Substitutions in a nanobody against a Dysgonomonas DUF3347 protein

The target was a DUF3347 domain-containing protein from Dysgonomonas: MKRLLILFVAVLGLGASSYAQNDYDVLWVLNNKSTFETVAEYVNATSNQKEYMRAIFYDSIEKLKSALIDNDKEAAEKALFFNLANVRSVLSEKQYRKYLTILNTTINDQQGKYMASK

The starting binder was a nanobody: EVQLVESGGGVVQPGGSLRLSCAASGFTIGDYIMYWYRQAAGIERELIASISESGIITYVDSVKGRFTISRDNSENTMYLQMNSLRAEDTGLYYCAKLYYDWRRLLSFLDFDLYWGQGTLVTVSS

Structure prediction before any mutation:
């Protein structure tokens, strides 16, 4: 599945390209309900952990929206780190390493596809 | 200086109620996800409730329907109403917020919780 990442790009919408340019754009991908459930399943989150994560994800995307309205890239980056920090308080160390893996893979693949498409 | 001061703990019988308070200073509680933790003797602290910046509330299953988190941003104070208390609810109760340097988080995977001294809840017959 090319596939999951192409789905993520399509969800993010399309500036001058079909691929996200910034690390914090992964938050748009995570804001998709199907994608969230896939991530939660991959990290083996309990139903209680998923509830905490949904609250964190809601706040993360609201911070990102505010930042982009203000054209404040630093605030947009802080929205991503807000997500990472708060999810760390919810997940076990093993689960969190899986979380970082799926996010980092998504970010790196998005940036690689952007560079290849230029 | 960031400070969190818990209060309202005490000794109650099973089925009783207590209301805990978390008074914050040095920051605005509405700008953070606020957490309640508890710690029974000899056990690690357990996350039991949170209230997000947007007001989304989450509970651990063992307290759902019995505990209610709330906050009053004008008083910079968070509350935990505890009803139908059980012996297993006995412990020290802490409110907490995250502290982290966002630029160091990825380099060291490092954050810390600020919390107060705790307030003791004892549920015994």
């Amino acid at each position: 599945m090319k596939r999951l990442l192409i789905l993520f790009v399509a969800v993010l919408g399309l500036g001058a390209s079909s691929y996200a340019q910034n690390d914090y754009d992964v938050l748009w991908v995570l804001n998709n309900k199907s994608t969230f459930e896939t991530v939660a399943e991959y990290v083996n989150a309990t139903s209680n952990q998923k509830e905490y994560m949904r609250a964190i994800f809601y706040d993360s995307i609201e911070k990102l929206k505010s930042a982009l309205i203000d054209n404040d890239k630093e605030a947009a980056e802080k929205a991503l780190f807000f997500n990472l920090a708060n999810v760390r308080s919810v997940l076990s160390e093993k689960q969190y390493r899986k979380y970082l893996t799926i996010l980092n893979t998504t970010i790196n693949d998005q940036q690689g596809k952007y560079m290849a498409s230029k | 200086e960031v400070q969190l001061v818990e209060s309202g703990g005490g000794v109650v019988q099973p089925g009783g109620s207590l209301r805990l308070s978390c008074a914050a200073s040095g920051f605005t509680i509405g700008d953070y996800i606020m957490y309640w933790y508890r710690q029974a003797a000899g056990i690690e602290r357990e996350l039991i409730a949170s209230i997000s910046e947007s007001g989304i509330i989450t509970y651990v299953d063992s307290v759902k329907g019995r505990f209610t988190i709330s906050r009053d941003n004008s008083e910079n104070t968070m509350y935990l109403q505890m009803n139908s208390l059980r012996a297993e609810d006995t412990g020290l109760y802490y409110c907490a917020k995250l502290y982290y340097d966002w630029r160091r988080l990825l380099s060291f995977l490092d954050f810390d919780l600020y919390w107060g001294q705790g307030t003791l809840v004892t549920v015994s017959s």

The site was largely helical. The nanobody's CDR2 and nearby framework lay along target residues from Asn48 to Lys63, while CDR3 met the stretch from Glu74 to Ser89. CDR1 sat between them, touching target Ile56, Phe82, Asn86 and Ser89. Residues are numbered sequentially along each chain, not by an antibody scheme.

The structures and binding effects all came from a predictive model, so they are plausible estimates rather than measurements. Each candidate made one substitution in the best design so far and was compared with that design.

1. Leu106→Arg changed a CDR3 residue that had no consistent contact with the target. Predicted affinity increased, and the substitution was carried forward. Arginine found no steady partner either, but binder Tyr37 and Ala49 gained hydrogen bonds to target Ser89 and Tyr52, and binder Phe108 reached target Leu100. Binder Ser54 lost a backbone hydrogen bond to target Asp59. The benefit was probably indirect, perhaps because a charged side chain suited an exposed loop position better.

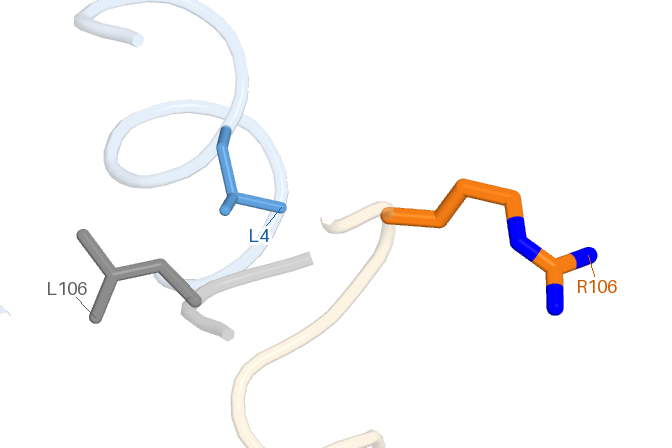
Leu106→Arg is shown near target Leu4, with the old side chain gray, the new one orange and the target blue. Only one of the repeated predictions is pictured each time, with dashes for its possible hydrogen bonds; the text goes by what most predictions agree on, which may be fewer bonds.

2. Ile33→Leu altered the CDR1 residue that rested against target Ile56, Phe82 and Asn86. The predicted effect was strongly negative, and the model could no longer place the binder reliably. Leucine is as large and as hydrophobic as isoleucine but branches farther from the backbone, which suggests that shape mattered here.

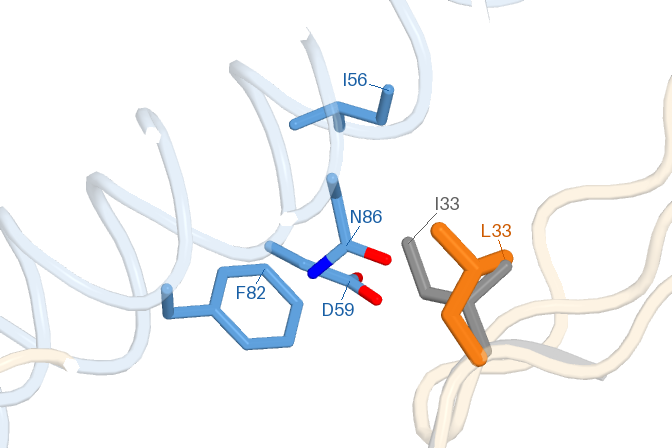
An overlay shows Ile33→Leu among target Ile56, Asp59, Phe82 and Asn86.

3. Leu98→Phe put an aromatic ring in CDR3, where leucine had touched target Ala85 and Asn86. This candidate was much less likely to bind, by the model. No dependable arrangement of the complex emerged, possibly because the rigid ring needed more room than the target helix left.

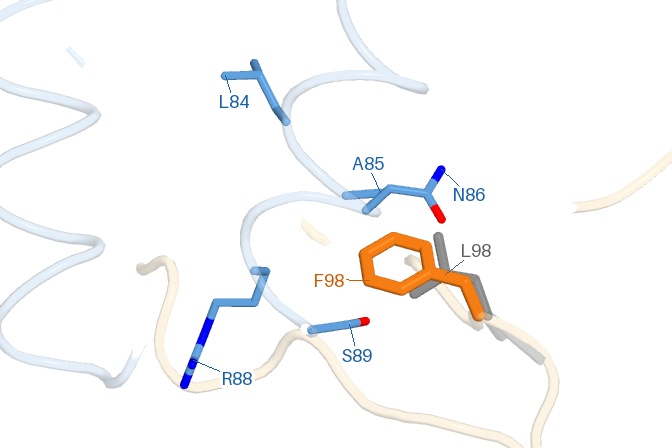
Leu98→Phe is overlaid beside target Ala85, Asn86, Arg88 and Ser89.

4. Ile33→Thr placed a smaller, polar residue at the CDR1 contact with target Ile56, Phe82 and Asn86. Predicted affinity was far lower, and the binder's position became uncertain. Threonine branches at the same carbon as isoleucine, so branching alone was apparently insufficient without the full nonpolar surface.

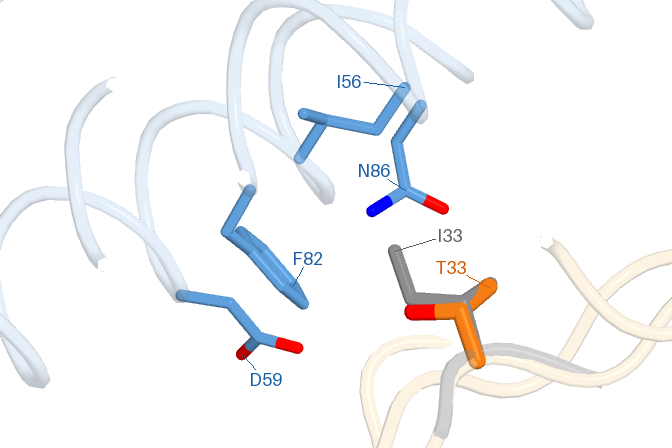
Target Ile56, Asp59, Phe82 and Asn86 surround the overlay of Ile33→Thr.

5. Tyr59→Val removed a ring from CDR2, at a residue whose backbone had hydrogen-bonded to target Asn48. The predicted effect was positive, and this became the best design so far. Valine only grazed target Asn48, Glu51 and Tyr52, while binder Val60 and Asp61 lost hydrogen bonds to target Tyr52 and Asn48. These contacts did not explain the gain, although valine's preference for extended backbone shapes may have helped.

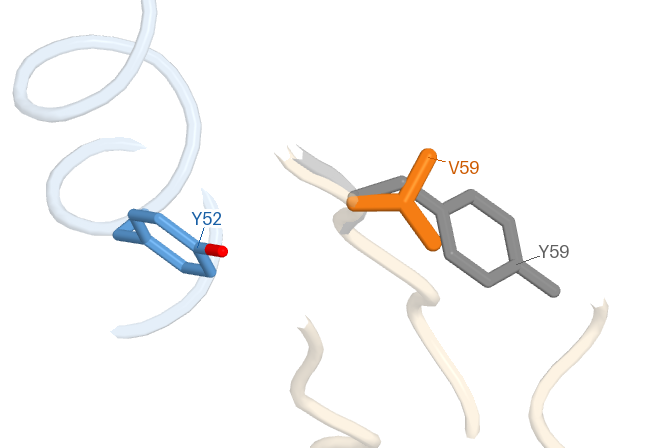
Tyr59→Val is shown beside target Tyr52.

6. Phe111→Gln replaced a CDR3 ring that by then lay against target Leu84, Ala85 and Arg88. Predicted affinity decreased. Glutamine kept only the Ala85 contact, and binder Phe108 and Leu109 parted from target Leu100 and Tyr96, though Phe108 picked up target Ala85. The ring probably both covered nonpolar surface and held its loop neighbours in place.

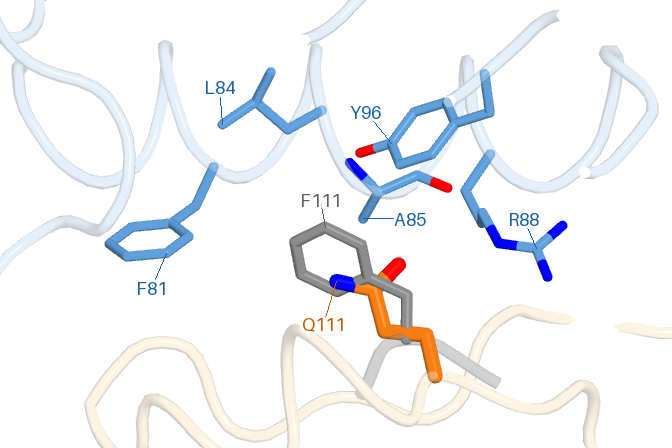
Phe111→Gln appears with target Phe81, Leu84, Ala85, Arg88 and Tyr96.

7. Ile33→Tyr brought a large aromatic side chain to the CDR1 position facing target Ile56, Phe82 and Asn86. By the model, binding became much less likely. Tyrosine retained those partners and added hydrogen bonds to target Asp59 and the backbone of target Ala55. However, binder Glu53 lost its backbone bond to Asp59, and binder Ser54 left target Tyr58. The extra bulk may have displaced CDR2, costing more than the new bonds returned.

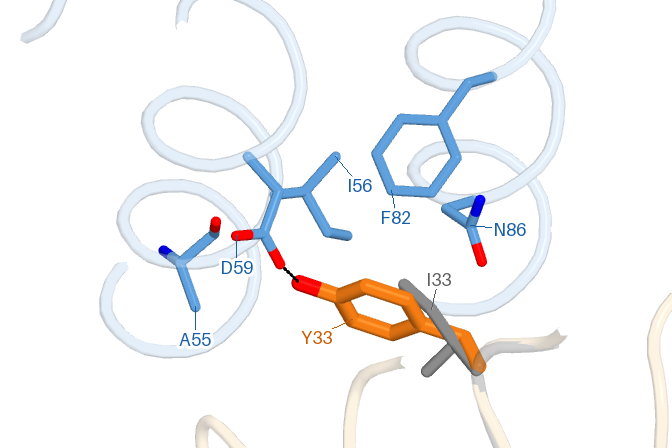
Ile33→Tyr is shown among target Ala55, Ile56, Asp59, Phe82 and Asn86.

8. Ile33→Gly removed the side chain that met target Ile56, Phe82 and Asn86. Predicted affinity decreased sharply, and the model found no convincing placement. Glycine would be expected to leave a cavity between the partners and to make CDR1 more flexible.

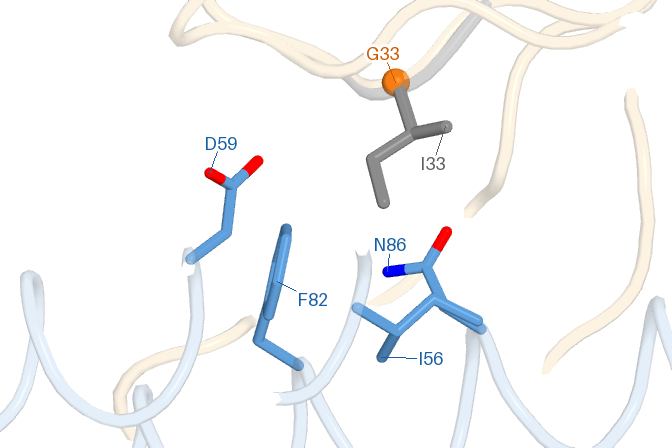
Ile33→Gly is overlaid near target Ile56, Asp59, Phe82 and Asn86.

9. Leu98→Trp enlarged the CDR3 residue in contact with target Ala85 and Asn86. The predicted effect was large and negative. Tryptophan kept both contacts, extended to target Arg88 and Ser89, and hydrogen-bonded to Ser89 and the Ala85 backbone, while binder Tyr100 reached target Phe81. The added contacts did not account for the loss, but accommodating so large a ring may have strained the fit.

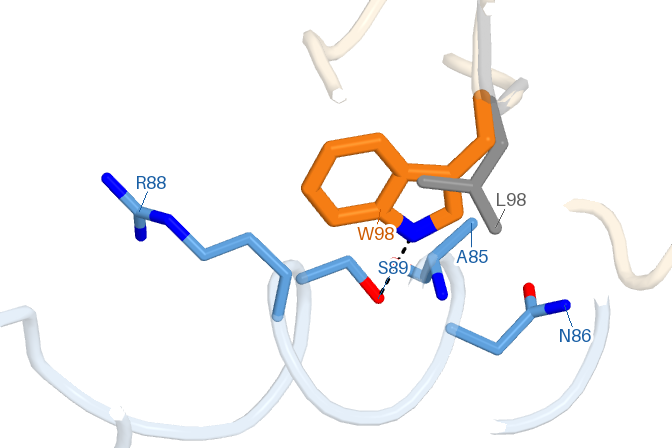
Leu98→Trp appears against target Ala85, Asn86, Arg88 and Ser89.

10. Ile33→Arg introduced a long, charged side chain where CDR1 touched target Ile56, Phe82 and Asn86. Predicted affinity was much lower, with no trustworthy structure of the complex. Target Asp59 was nearby as a possible salt-bridge partner, but crowding a charge against hydrophobic residues probably outweighed any attraction.

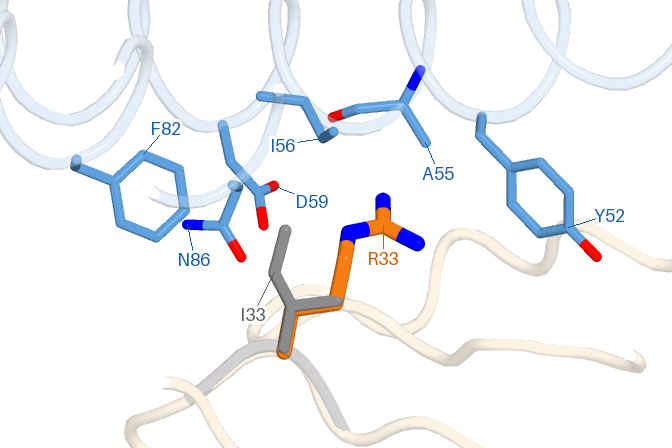
An overlay shows Ile33→Arg with target Tyr52, Ile56, Asp59, Phe82 and Asn86.

11. Phe108→Tyr added a hydroxyl to a CDR3 ring nestled among target Phe81, Leu84, Tyr96 and Leu100. Predicted affinity was about the same, and phenylalanine stayed. Of those partners, tyrosine touched only Leu100, so the thinner packing was not reflected in the outcome.

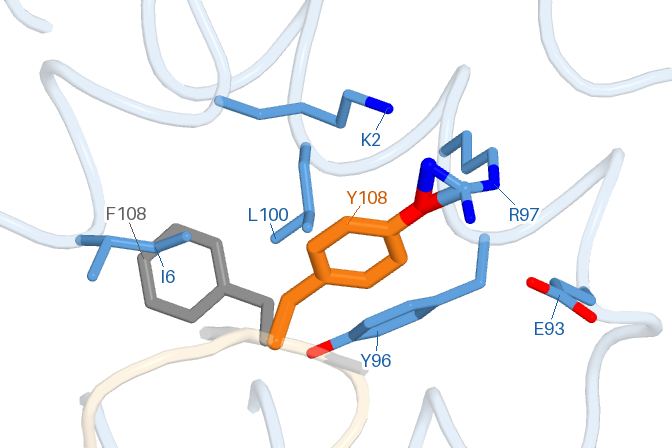
Phe108→Tyr is shown with target residues including Tyr96, Arg97 and Leu100.

12. Leu98→Tyr set a hydroxyl-bearing ring at the CDR3 contact with target Ala85 and Asn86. The model rated this candidate far less likely to bind. Tyrosine held both contacts and added target Phe82, and binder Tyr100 gained target Phe81. Since phenylalanine and tryptophan had fared similarly, bulk was a likelier cause than polarity.

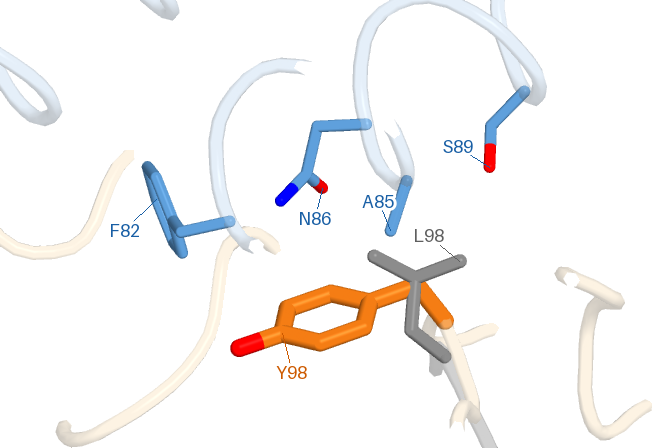
Leu98→Tyr appears beside target Phe82, Ala85, Asn86 and Ser89.

13. Ile57→Thr changed a CDR2 residue with no lasting target contact. Predicted affinity was higher, and the substitution was kept. Threonine also stayed clear of the target, but binder Val59 and Val60 formed backbone hydrogen bonds to target Asn48 and Tyr52, and binder Tyr100 met target Phe81. Binder Ser52 lost its bond to target Asp59. A polar residue with the same branching may have suited the solvent while letting the strand settle differently.

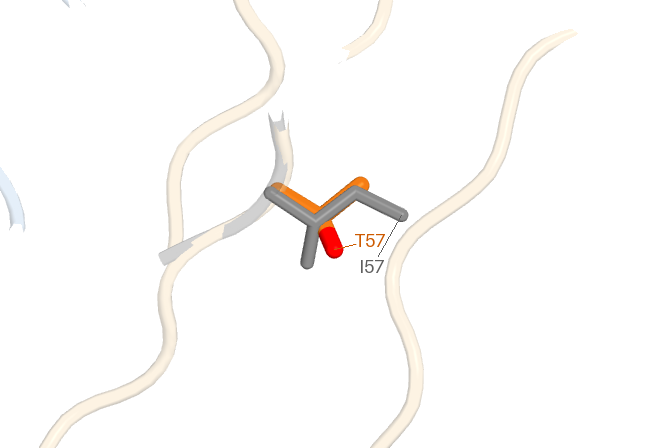
Ile57→Thr is shown with no target residue close enough to draw.

14. Tyr35→Arg replaced a CDR1 residue that hydrogen-bonded to target Asn86 and leaned on target Ser89. The predicted effect was strongly negative, and the binding geometry was left unresolved. Arginine can donate hydrogen bonds, but its flexible, charged chain was probably a poor stand-in for a ring holding a hydroxyl in position.

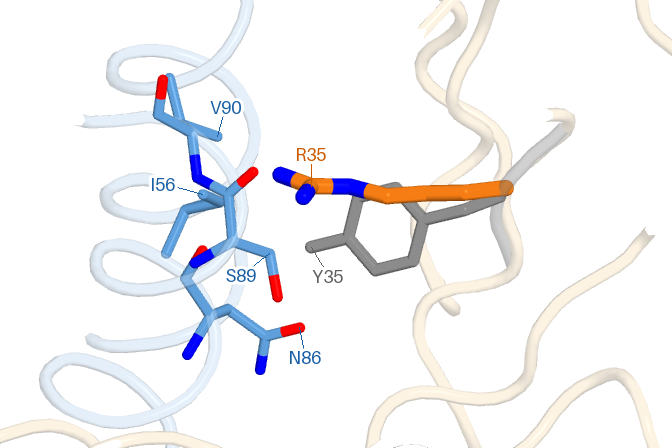
Tyr35→Arg is overlaid among target Ile56, Asn86, Ser89 and Val90.

15. Leu98→Val shortened the CDR3 side chain lying on target Ala85 and Asn86. Predicted affinity increased, making this the best design so far. Valine preserved both contacts, and binder Asp61 and Phe108 gained hydrogen bonds to target Asn48 and Tyr96. The backbone bonds from binder Val59 and Val60 disappeared, as did the contact between binder Trp102 and target Glu74. Together with the aromatic variants, this suggested a tight space best filled by a compact side chain.

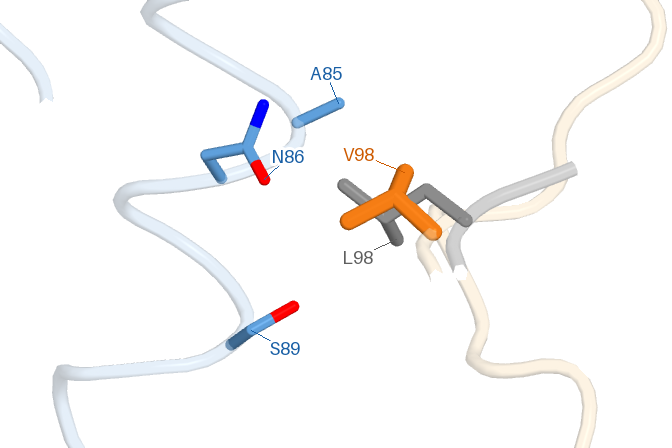
Leu98→Val is shown against target Ala85, Asn86 and Ser89.

16. Phe111→Tyr added a hydroxyl to the CDR3 ring covering target Leu84, Ala85 and Arg88. The candidate was less likely to bind, by the model. Tyrosine stayed on Arg88 and hydrogen-bonded to its backbone, but lost Leu84 and Ala85. As with glutamine, a more polar residue seemed to sacrifice useful hydrophobic packing.

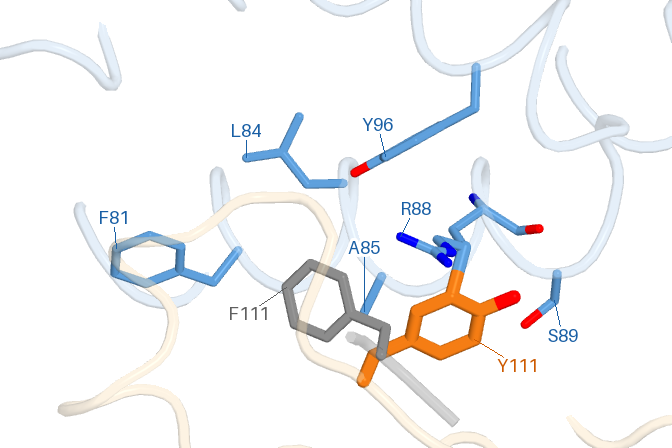
Phe111→Tyr appears with target residues including Leu84, Ala85 and Arg88.

17. Tyr35→Gln put a neutral amide in place of the CDR1 tyrosine bonded to target Asn86. Predicted affinity decreased steeply, and the model could not settle on a placement. Because glutamine is uncharged, the loss of tyrosine's shape and positioned hydroxyl offered a better explanation than charge for both variants here.

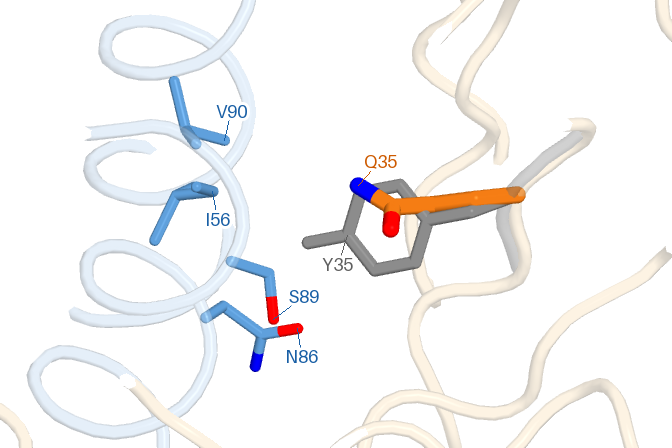
An overlay shows Tyr35→Gln near target Ile56, Asn86, Ser89 and Val90.

18. Phe108→Tyr was tried in the updated design, where phenylalanine touched target Leu12, Phe81, Leu84 and Leu100 and made a backbone hydrogen bond to target Tyr96. The predicted effect was roughly neutral, and the substitution was not kept. Tyrosine retained all but Leu12, while binder Leu47, Ser52 and Trp102 gained contacts with target Val90, Asp59 and Glu74, respectively. This patch apparently accepted either ring.

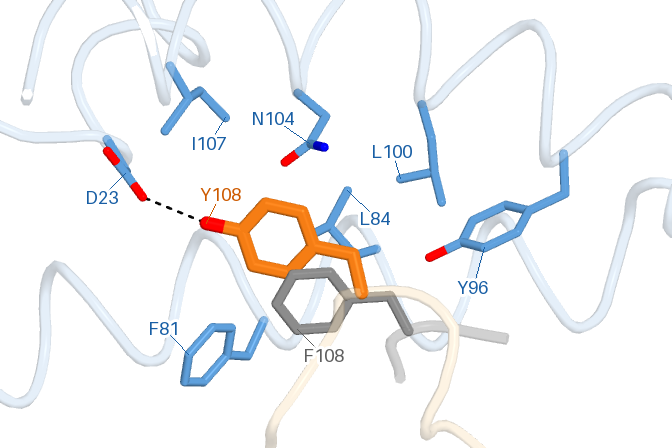
Phe108→Tyr is shown with target residues including Phe81, Leu84, Tyr96 and Leu100.

The best design overall was candidate 15, carrying Ile57→Thr/Tyr59→Val/Leu98→Val/Leu106→Arg. Its predicted affinity was far higher than that of the starting nanobody, and its interface was modelled with confidence.

Its sequence was: EVQLVESGGGVVQPGGSLRLSCAASGFTIGDYIMYWYRQAAGIERELIASISESGITTVVDSVKGRFTISRDNSENTMYLQMNSLRAEDTGLYYCAKVYYDWRRLRSFLDFDLYWGQGTLVTVSS

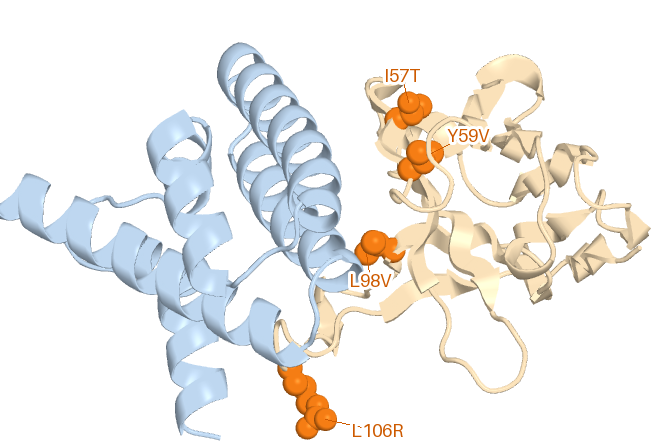
The whole final complex is shown with the target pale blue, the binder pale orange and the substituted side chains as orange spheres.

The predictions favored a close fit around target Ile56, Phe82, Ala85 and Asn86. On the binder, that meant the branched, nonpolar Ile33, the ring and hydroxyl of Tyr35, and a compact Val98. Farther along CDR3, they favored nonpolar Phe111 over target Leu84, Ala85 and Arg88, and accepted phenylalanine or tyrosine at position 108 near target Leu100. Binder Thr57, Val59 and Arg106 were preferred despite little or no direct contact.

CDR2 and the framework completed the modelled interface, packing around target Tyr52 and Tyr58, hydrogen-bonding to target Asp59, and forming salt bridges from binder Glu53 and Lys64 to target Lys63 and Glu51. The binder residues making these contacts were not varied, so their preferences remained untested.

By the model, the changes to avoid were aromatic bulk at binder position 98, added polarity at 111, and every replacement tried at 33 and 35. At the centre of this site, a side chain of suitable size and shape appeared to matter more than an extra hydrogen bond.